Student: The target is a bacterial cupin domain-containing protein, with this sequence: MKKNANLYDPSSASLSEEVTETLYVDEWVRIERIISTGQASPEGFWYDQKENEWVCVLEGQGAIQWEDGSTKVLDRGEWVLIPAHVRHRVLSTSATPPCIWLAFFWKC

The starting design is a 94-residue minibinder: QTDLQFYARQVRRGLRRFQHSISPALRATIERALASPSRAAEYAPEAEREFRRLQESGRISPWELEQFRQFFRQFLRLAEEDAARRRALGLPLQ

The predicted pose of the binder on its target:
Amino acid sequence: MKKNANLYDPSSASLSEEVTETLYVDEWVRIERIISTGQASPEGFWYDQKENEWVCVLEGQGAIQWEDGSTKVLDRGEWVLIPAHVRHRVLSTSATPPCIWLAFFWKC
Amino acid sequence: QTDLQFYARQVRRGLRRFQHSISPALRATIERALASPSRAAEYAPEAEREFRRLQESGRISPWELEQFRQFFRQFLRLAEEDAARRRALGLPLQ
């Protein structure tokens, strides 16, 4: 019998790099868990994706920056919807505790 | 995390996201480049040929494909810079 997965189990975490796990994917939706330990997007990098993204912080803290300079700091339980093609970057993530993200991606 | 590591991660995410559209040749070429960053430039010509074939196939939207292609180009650039820095400092190559 297969055990239920636990989103709060950080056993795959890495101090040297962000770890992304695909939890589910089909033609309509992709669900990822991302564990960051202080990583941020490089200067000058912007995500620009054709999917809408709903992302929540399950533990720790993550900050997202938009191209206009505005930012949103997400604490545990907080979420944001990022519409398709809205440029954004990860400004910062907590290392202690690690920042655990849960992200849903879907097409318009 | 270094910028090199970041772009390597973005390339690996692309391989997984597009796994059903990417040719075995393109996958193998990119995986070899990722496994040996100091030698990654050796694979650039073959990777570019396979990217052109993929673009012509229409299996991935032009927008997504160009972003994936650009992640790989950034990885190559940073890998060469890192190798040059390591040689100049007498450090082991990756």

Where does it sit on the target?

Tutor: Its first and fourth helices lie against strands and loops that include a nonpolar patch at target P42 and F45, along with charged residues such as E18, R30, E32, K50 and E51. All structures and effects here come from computer predictions of the interface, not from measurements.

Student: In binder helix 1, F6 rests against target P42 and F45, and Y7 against F45. What do F6E and Y7H do together?

Tutor: They are predicted to impair binding, and the variant has no reliable pose. More polar side chains probably suit this patch poorly, though the two effects cannot be separated.

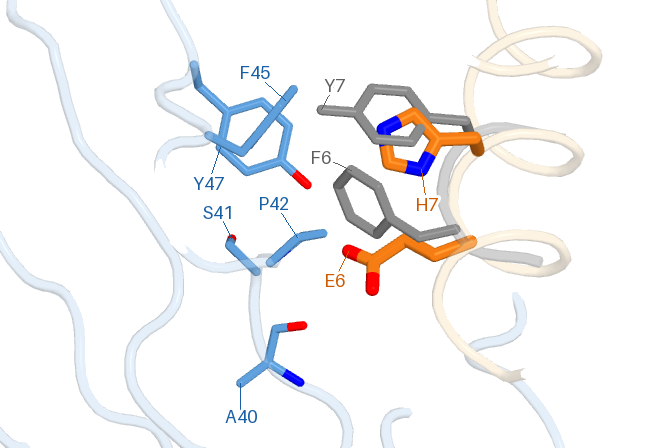
F6E and Y7H overlaid on the earlier pose, with old side chains gray, new ones orange, and target residues including P42 and F45 blue. Throughout, dashed lines are the polar contacts of just the one model drawn; a bond that most other predictions lack is treated as absent in the text.

Student: Binder E64, in helix 4, forms a salt bridge with target K50 and lies near the like-charged E51. What about E64K?

Tutor: Predicted affinity is lower, with no dependable placement. Lysine may turn the attraction to K50 into repulsion.

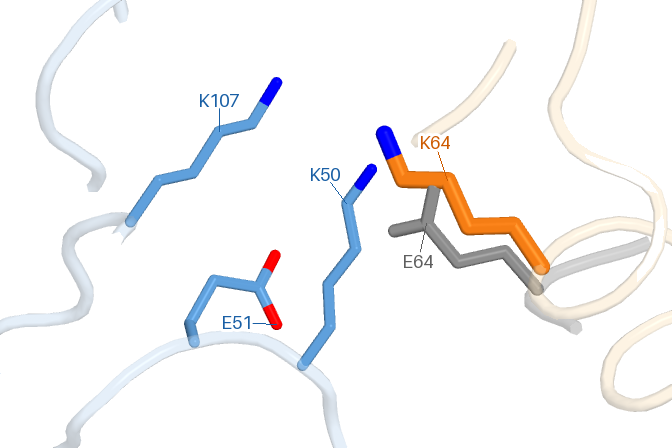
E64K overlaid on the earlier pose, near target K50, E51 and K107.

Student: And E64W, replacing that same partner of K50 with an aromatic ring?

Tutor: That is a predicted loss, and the pose is uncertain. Tryptophan cannot form the salt bridge and may be too bulky for these charged surroundings.

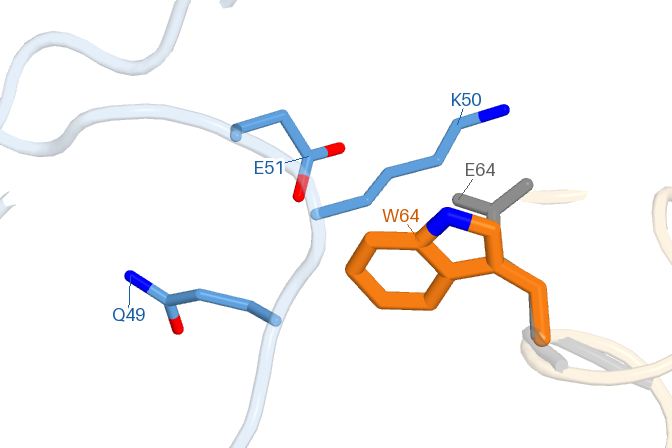
E64W overlaid on the earlier pose, near target Q49, K50 and E51.

Student: What about E64R, in the same spot beside K50 and E51?

Tutor: It is predicted to be deleterious, again without a clear pose. Arginine could in principle pair with E51, but its size and the nearby K50 probably count against it. The starting design remains the template, the best design so far.

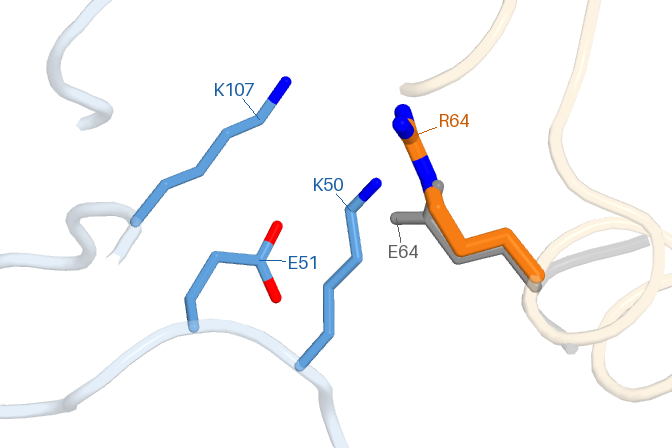
E64R overlaid on the earlier pose, near target K50, E51 and K107.

Student: S61, in a binder loop, only grazes target K50. What does S61D do?

Tutor: It brings a large predicted gain and enters the template. D61 lies against K50 and forms a salt bridge with it, while binder E64 switches its salt bridge to target K107. Giving each lysine its own acidic partner is the likely benefit.

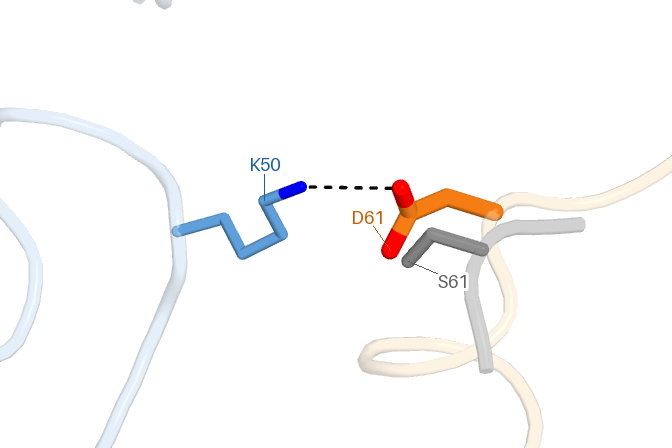
S61D beside target K50.

Student: In this template, R16 of helix 1 just brushes target T20 and T22. How does R16T fare?

Tutor: It is predicted to be neutral and is not kept. Threonine settles against T22 and binder F6 reaches target Y47, but binder Q1 loses a hydrogen bond to the target A40 backbone. These shifts may offset one another.

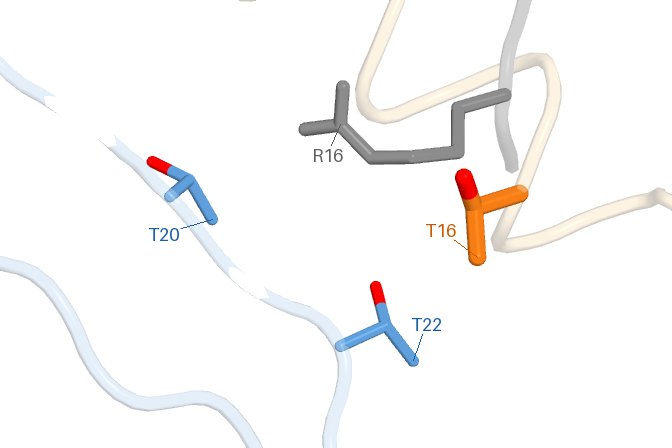
R16T beside target T20 and T22.

Student: What about F6I alone, at the binder ring that covers target P42 and F45?

Tutor: Predicted affinity is much lower, and no trustworthy pose emerges. Isoleucine is still hydrophobic, so shape seems to matter: a flat ring can stack against proline and phenylalanine in a way that a branched chain cannot.

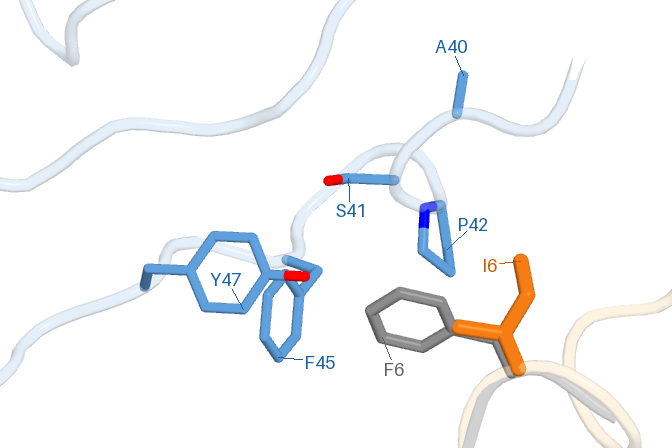
F6I overlaid on the earlier pose, near target P42, F45 and Y47.

Student: In helix 1, Q5 has no stable target contact, while R9 forms a salt bridge with target E18. What happens with Q5A plus R9S?

Tutor: The pair is predicted to improve binding, and both join the template. A5 skims target S16 and E17, and S9 hydrogen-bonds to the E18 backbone. Binder Q1 gains contacts with E17 and the E18 backbone, and binder Q10 hydrogen-bonds to target Y47, although Y7 leaves target F45. Smaller side chains may let the helix settle closer, but neither change can be credited alone.

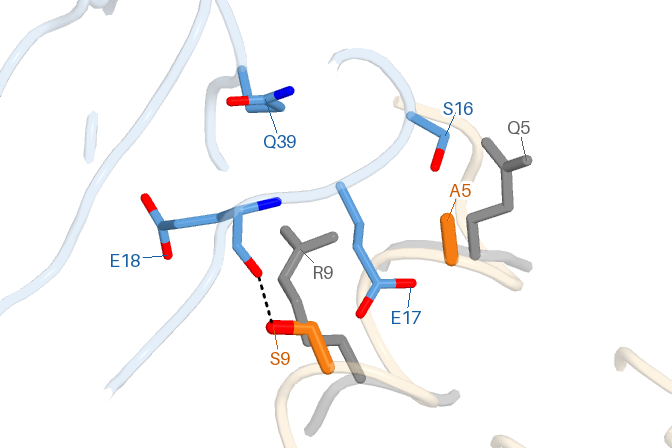
Q5A and R9S near target S16, E17, E18 and Q39.

Student: F71, in helix 4, leans on target F45. What does F71V do?

Tutor: It is predicted to impair binding. Valine makes no lasting target contact, and although binder Y7 returns to F45, Q1 and S9 lose their hydrogen bonds to the target E18 backbone. Valine is probably too short to reach the patch.

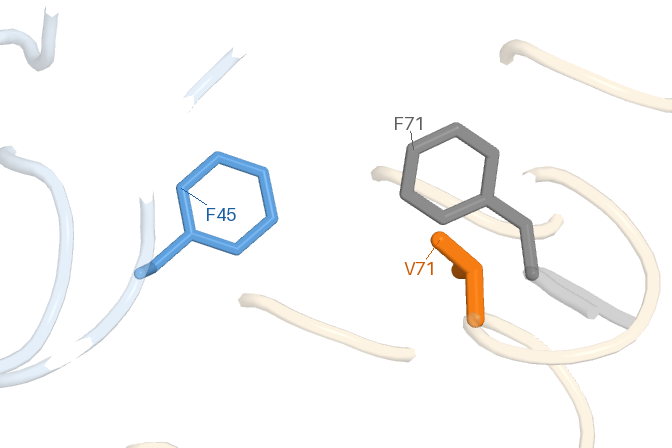
F71V beside target F45.

Student: R17, in helix 1, lies against target R30 despite their like charges and forms a salt bridge with E51. And R17H?

Tutor: The predicted loss is large. Histidine scarcely reaches either residue. Binder S9, R12 and Q19 also lose contacts with target E18, E17 and V25, respectively. Arginine's length and charge appear to anchor the helix through E51.

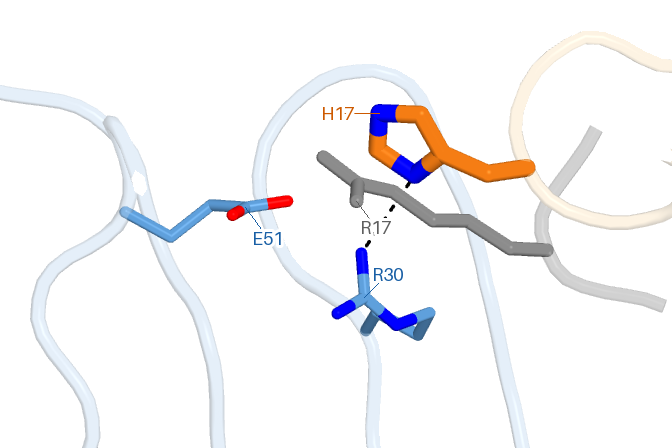
R17H near target R30 and E51.

Student: Binder R16 now hydrogen-bonds to the target T20 backbone and touches T22. What about R16Q?

Tutor: Predicted affinity is higher, and this variant becomes the template. Glutamine hydrogen-bonds to the backbone at both T20 and T22 and rests against E21 and T22, while binder E64 comes away from target K50. An amide can both donate and accept hydrogen bonds, which probably suits this strand; arginine's side chain only donates, and threonine may be too short.

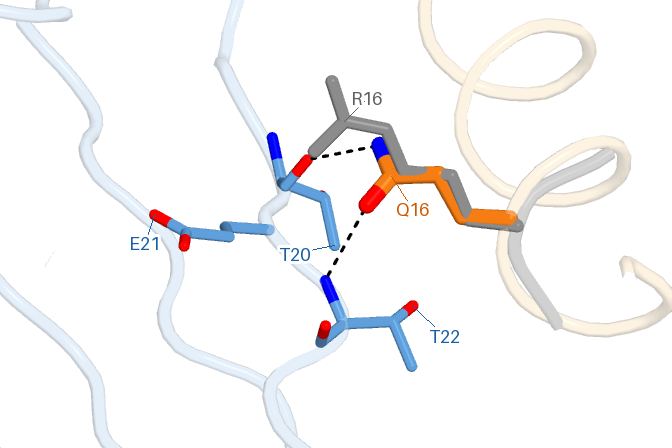
R16Q beside target T20, E21 and T22.

Student: Binder E64 now pairs with target K107, still close to E51. What does E64S do?

Tutor: Predicted affinity is about the same, so E64 stays. Serine lightly touches K50, and binder W63 trades contact with target Q49 for a hydrogen bond to the D48 backbone. With D61 present, this acid seems dispensable. The earlier losses here may reflect bulk, positive charge, or the absence of D61.

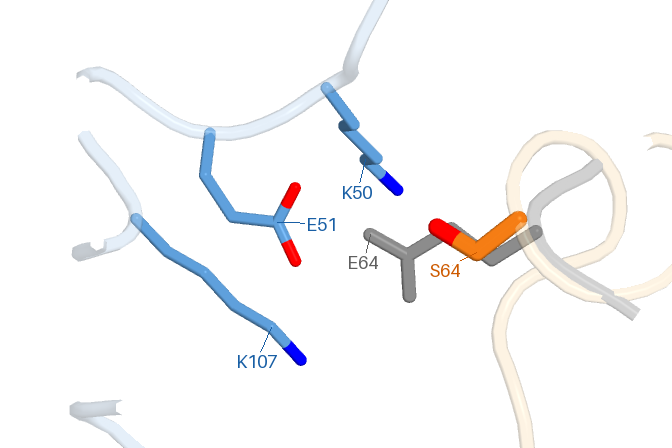
E64S near target K50, E51 and K107.

Student: Binder A5 makes only glancing contact with target S16 and E17. How about A5G?

Tutor: It is predicted to be neutral, and A5 remains. Glycine just brushes E17, suggesting that the methyl group adds little to the interface.

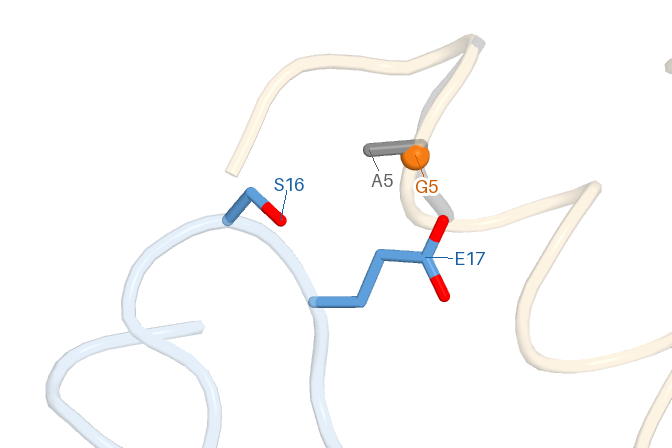
A5G near target S16 and E17.

Student: R13, in helix 1, touches target T20 and forms a salt bridge with E32, close to R30. W63, in helix 4, lies against target D48, Q49, K50 and H85. What do R13Y and W63M do together?

Tutor: They are predicted to be strongly deleterious, leaving no reliable pose. A charge pair and a broad ring are removed at once, so this variant cannot say which matters.

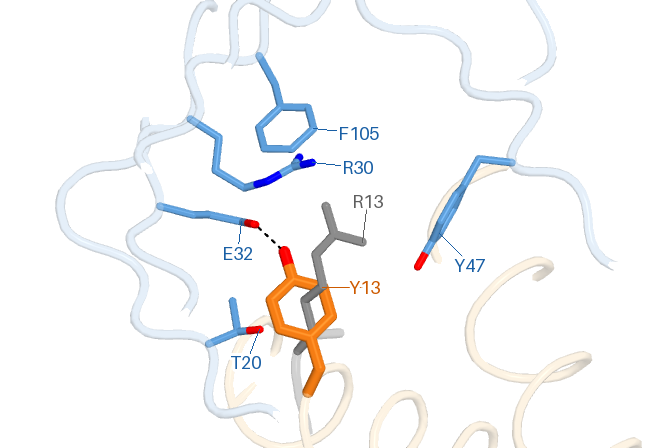
R13Y, from the paired changes, near target T20, R30 and E32.

Student: Q1, at the binder's tip, hydrogen-bonds to the target backbone at E18 and A40 and touches Q39. F6 covers target P42, F45 and Y47. What about Q1S with F6S?

Tutor: Predicted affinity falls sharply, and the placement is uncertain. Losing the ring is a plausible cause given F6I, but Q1S may contribute.

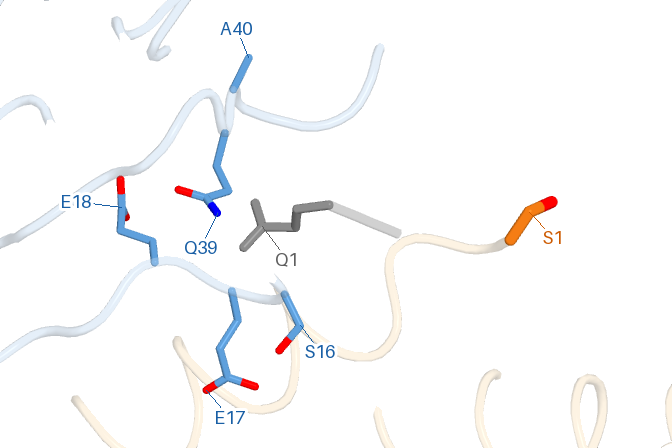
Q1S overlaid on the earlier pose, near target E18, Q39 and A40.

Student: Q67, in helix 4, hydrogen-bonds to the target D48 backbone. What does Q67E do?

Tutor: Predicted binding is essentially unchanged, and Q67 stays. Glutamate only grazes D48 and Q49, while binder W63 leaves Q49 and gains a hydrogen bond to the D48 backbone, perhaps compensating.

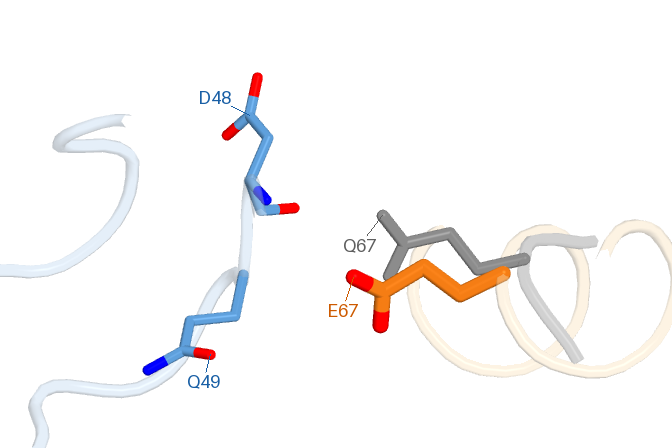
Q67E beside target D48 and Q49.

Student: And R13Y alone, replacing the binder's partner for target E32?

Tutor: It is predicted to impair binding greatly, with no dependable pose. Tyrosine probably cannot stand in for the salt bridge, and its ring may fit poorly. This change alone could explain the result with W63M, whose own effect remains unknown.

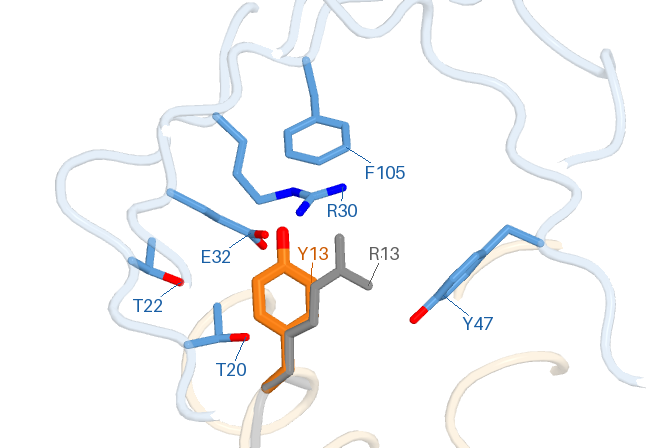
R13Y overlaid on the earlier pose, near target T20, R30 and E32.

Student: What about Q1L, where the binder's glutamine meets target Q39 and the backbone of E18 and A40?

Tutor: It is predicted to be neutral and is not carried forward. Leucine keeps the Q39 contact but loses the backbone bonds, while binder Q16 gains a hydrogen bond to target T22. Bonds at a chain end, which is often mobile, may be worth little.

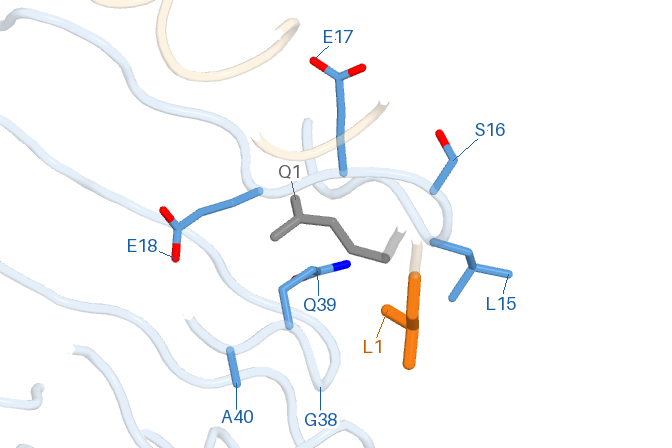
Q1L near target E18, Q39 and A40.

Student: Which design ranks best overall?

Tutor: The template carrying Q5A, R9S, R16Q and S61D, which has a confidently modelled interface and much higher predicted affinity than the start: QTDLAFYASQVRRGLQRFQHSISPALRATIERALASPSRAAEYAPEAEREFRRLQESGRIDPWELEQFRQFFRQFLRLAEEDAARRRALGLPLQ

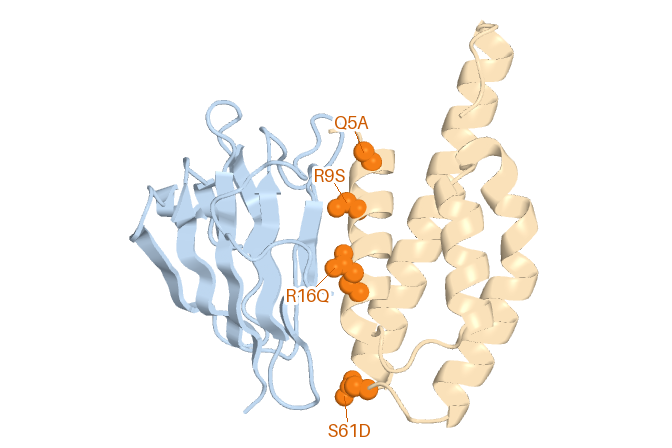
The final complex, with the target pale blue, the binder pale orange, and side chains that differ from the start as orange spheres.

Student: So what does this target want from a binder?

Tutor: The predictions favor aromatic rings at binder positions 6 and 71 over the patch around target F45, and arginines at 13 and 17 to reach target E32 and E51. They also favor aspartate at 61 for target K50, glutamine at 16 for the strand backbone at T20 and T22, and small residues at 5 and 9, taken together, beside the target's E18 loop. Binder W63 makes broad contact, though its importance is not isolated, while positions 1, 64 and 67 tolerate some changes.

They disfavor shrinking either phenylalanine to a branched side chain, replacing either anchoring arginine with a ring, and putting a bulky or positive residue at 64, at least when target K50 has no other acidic partner.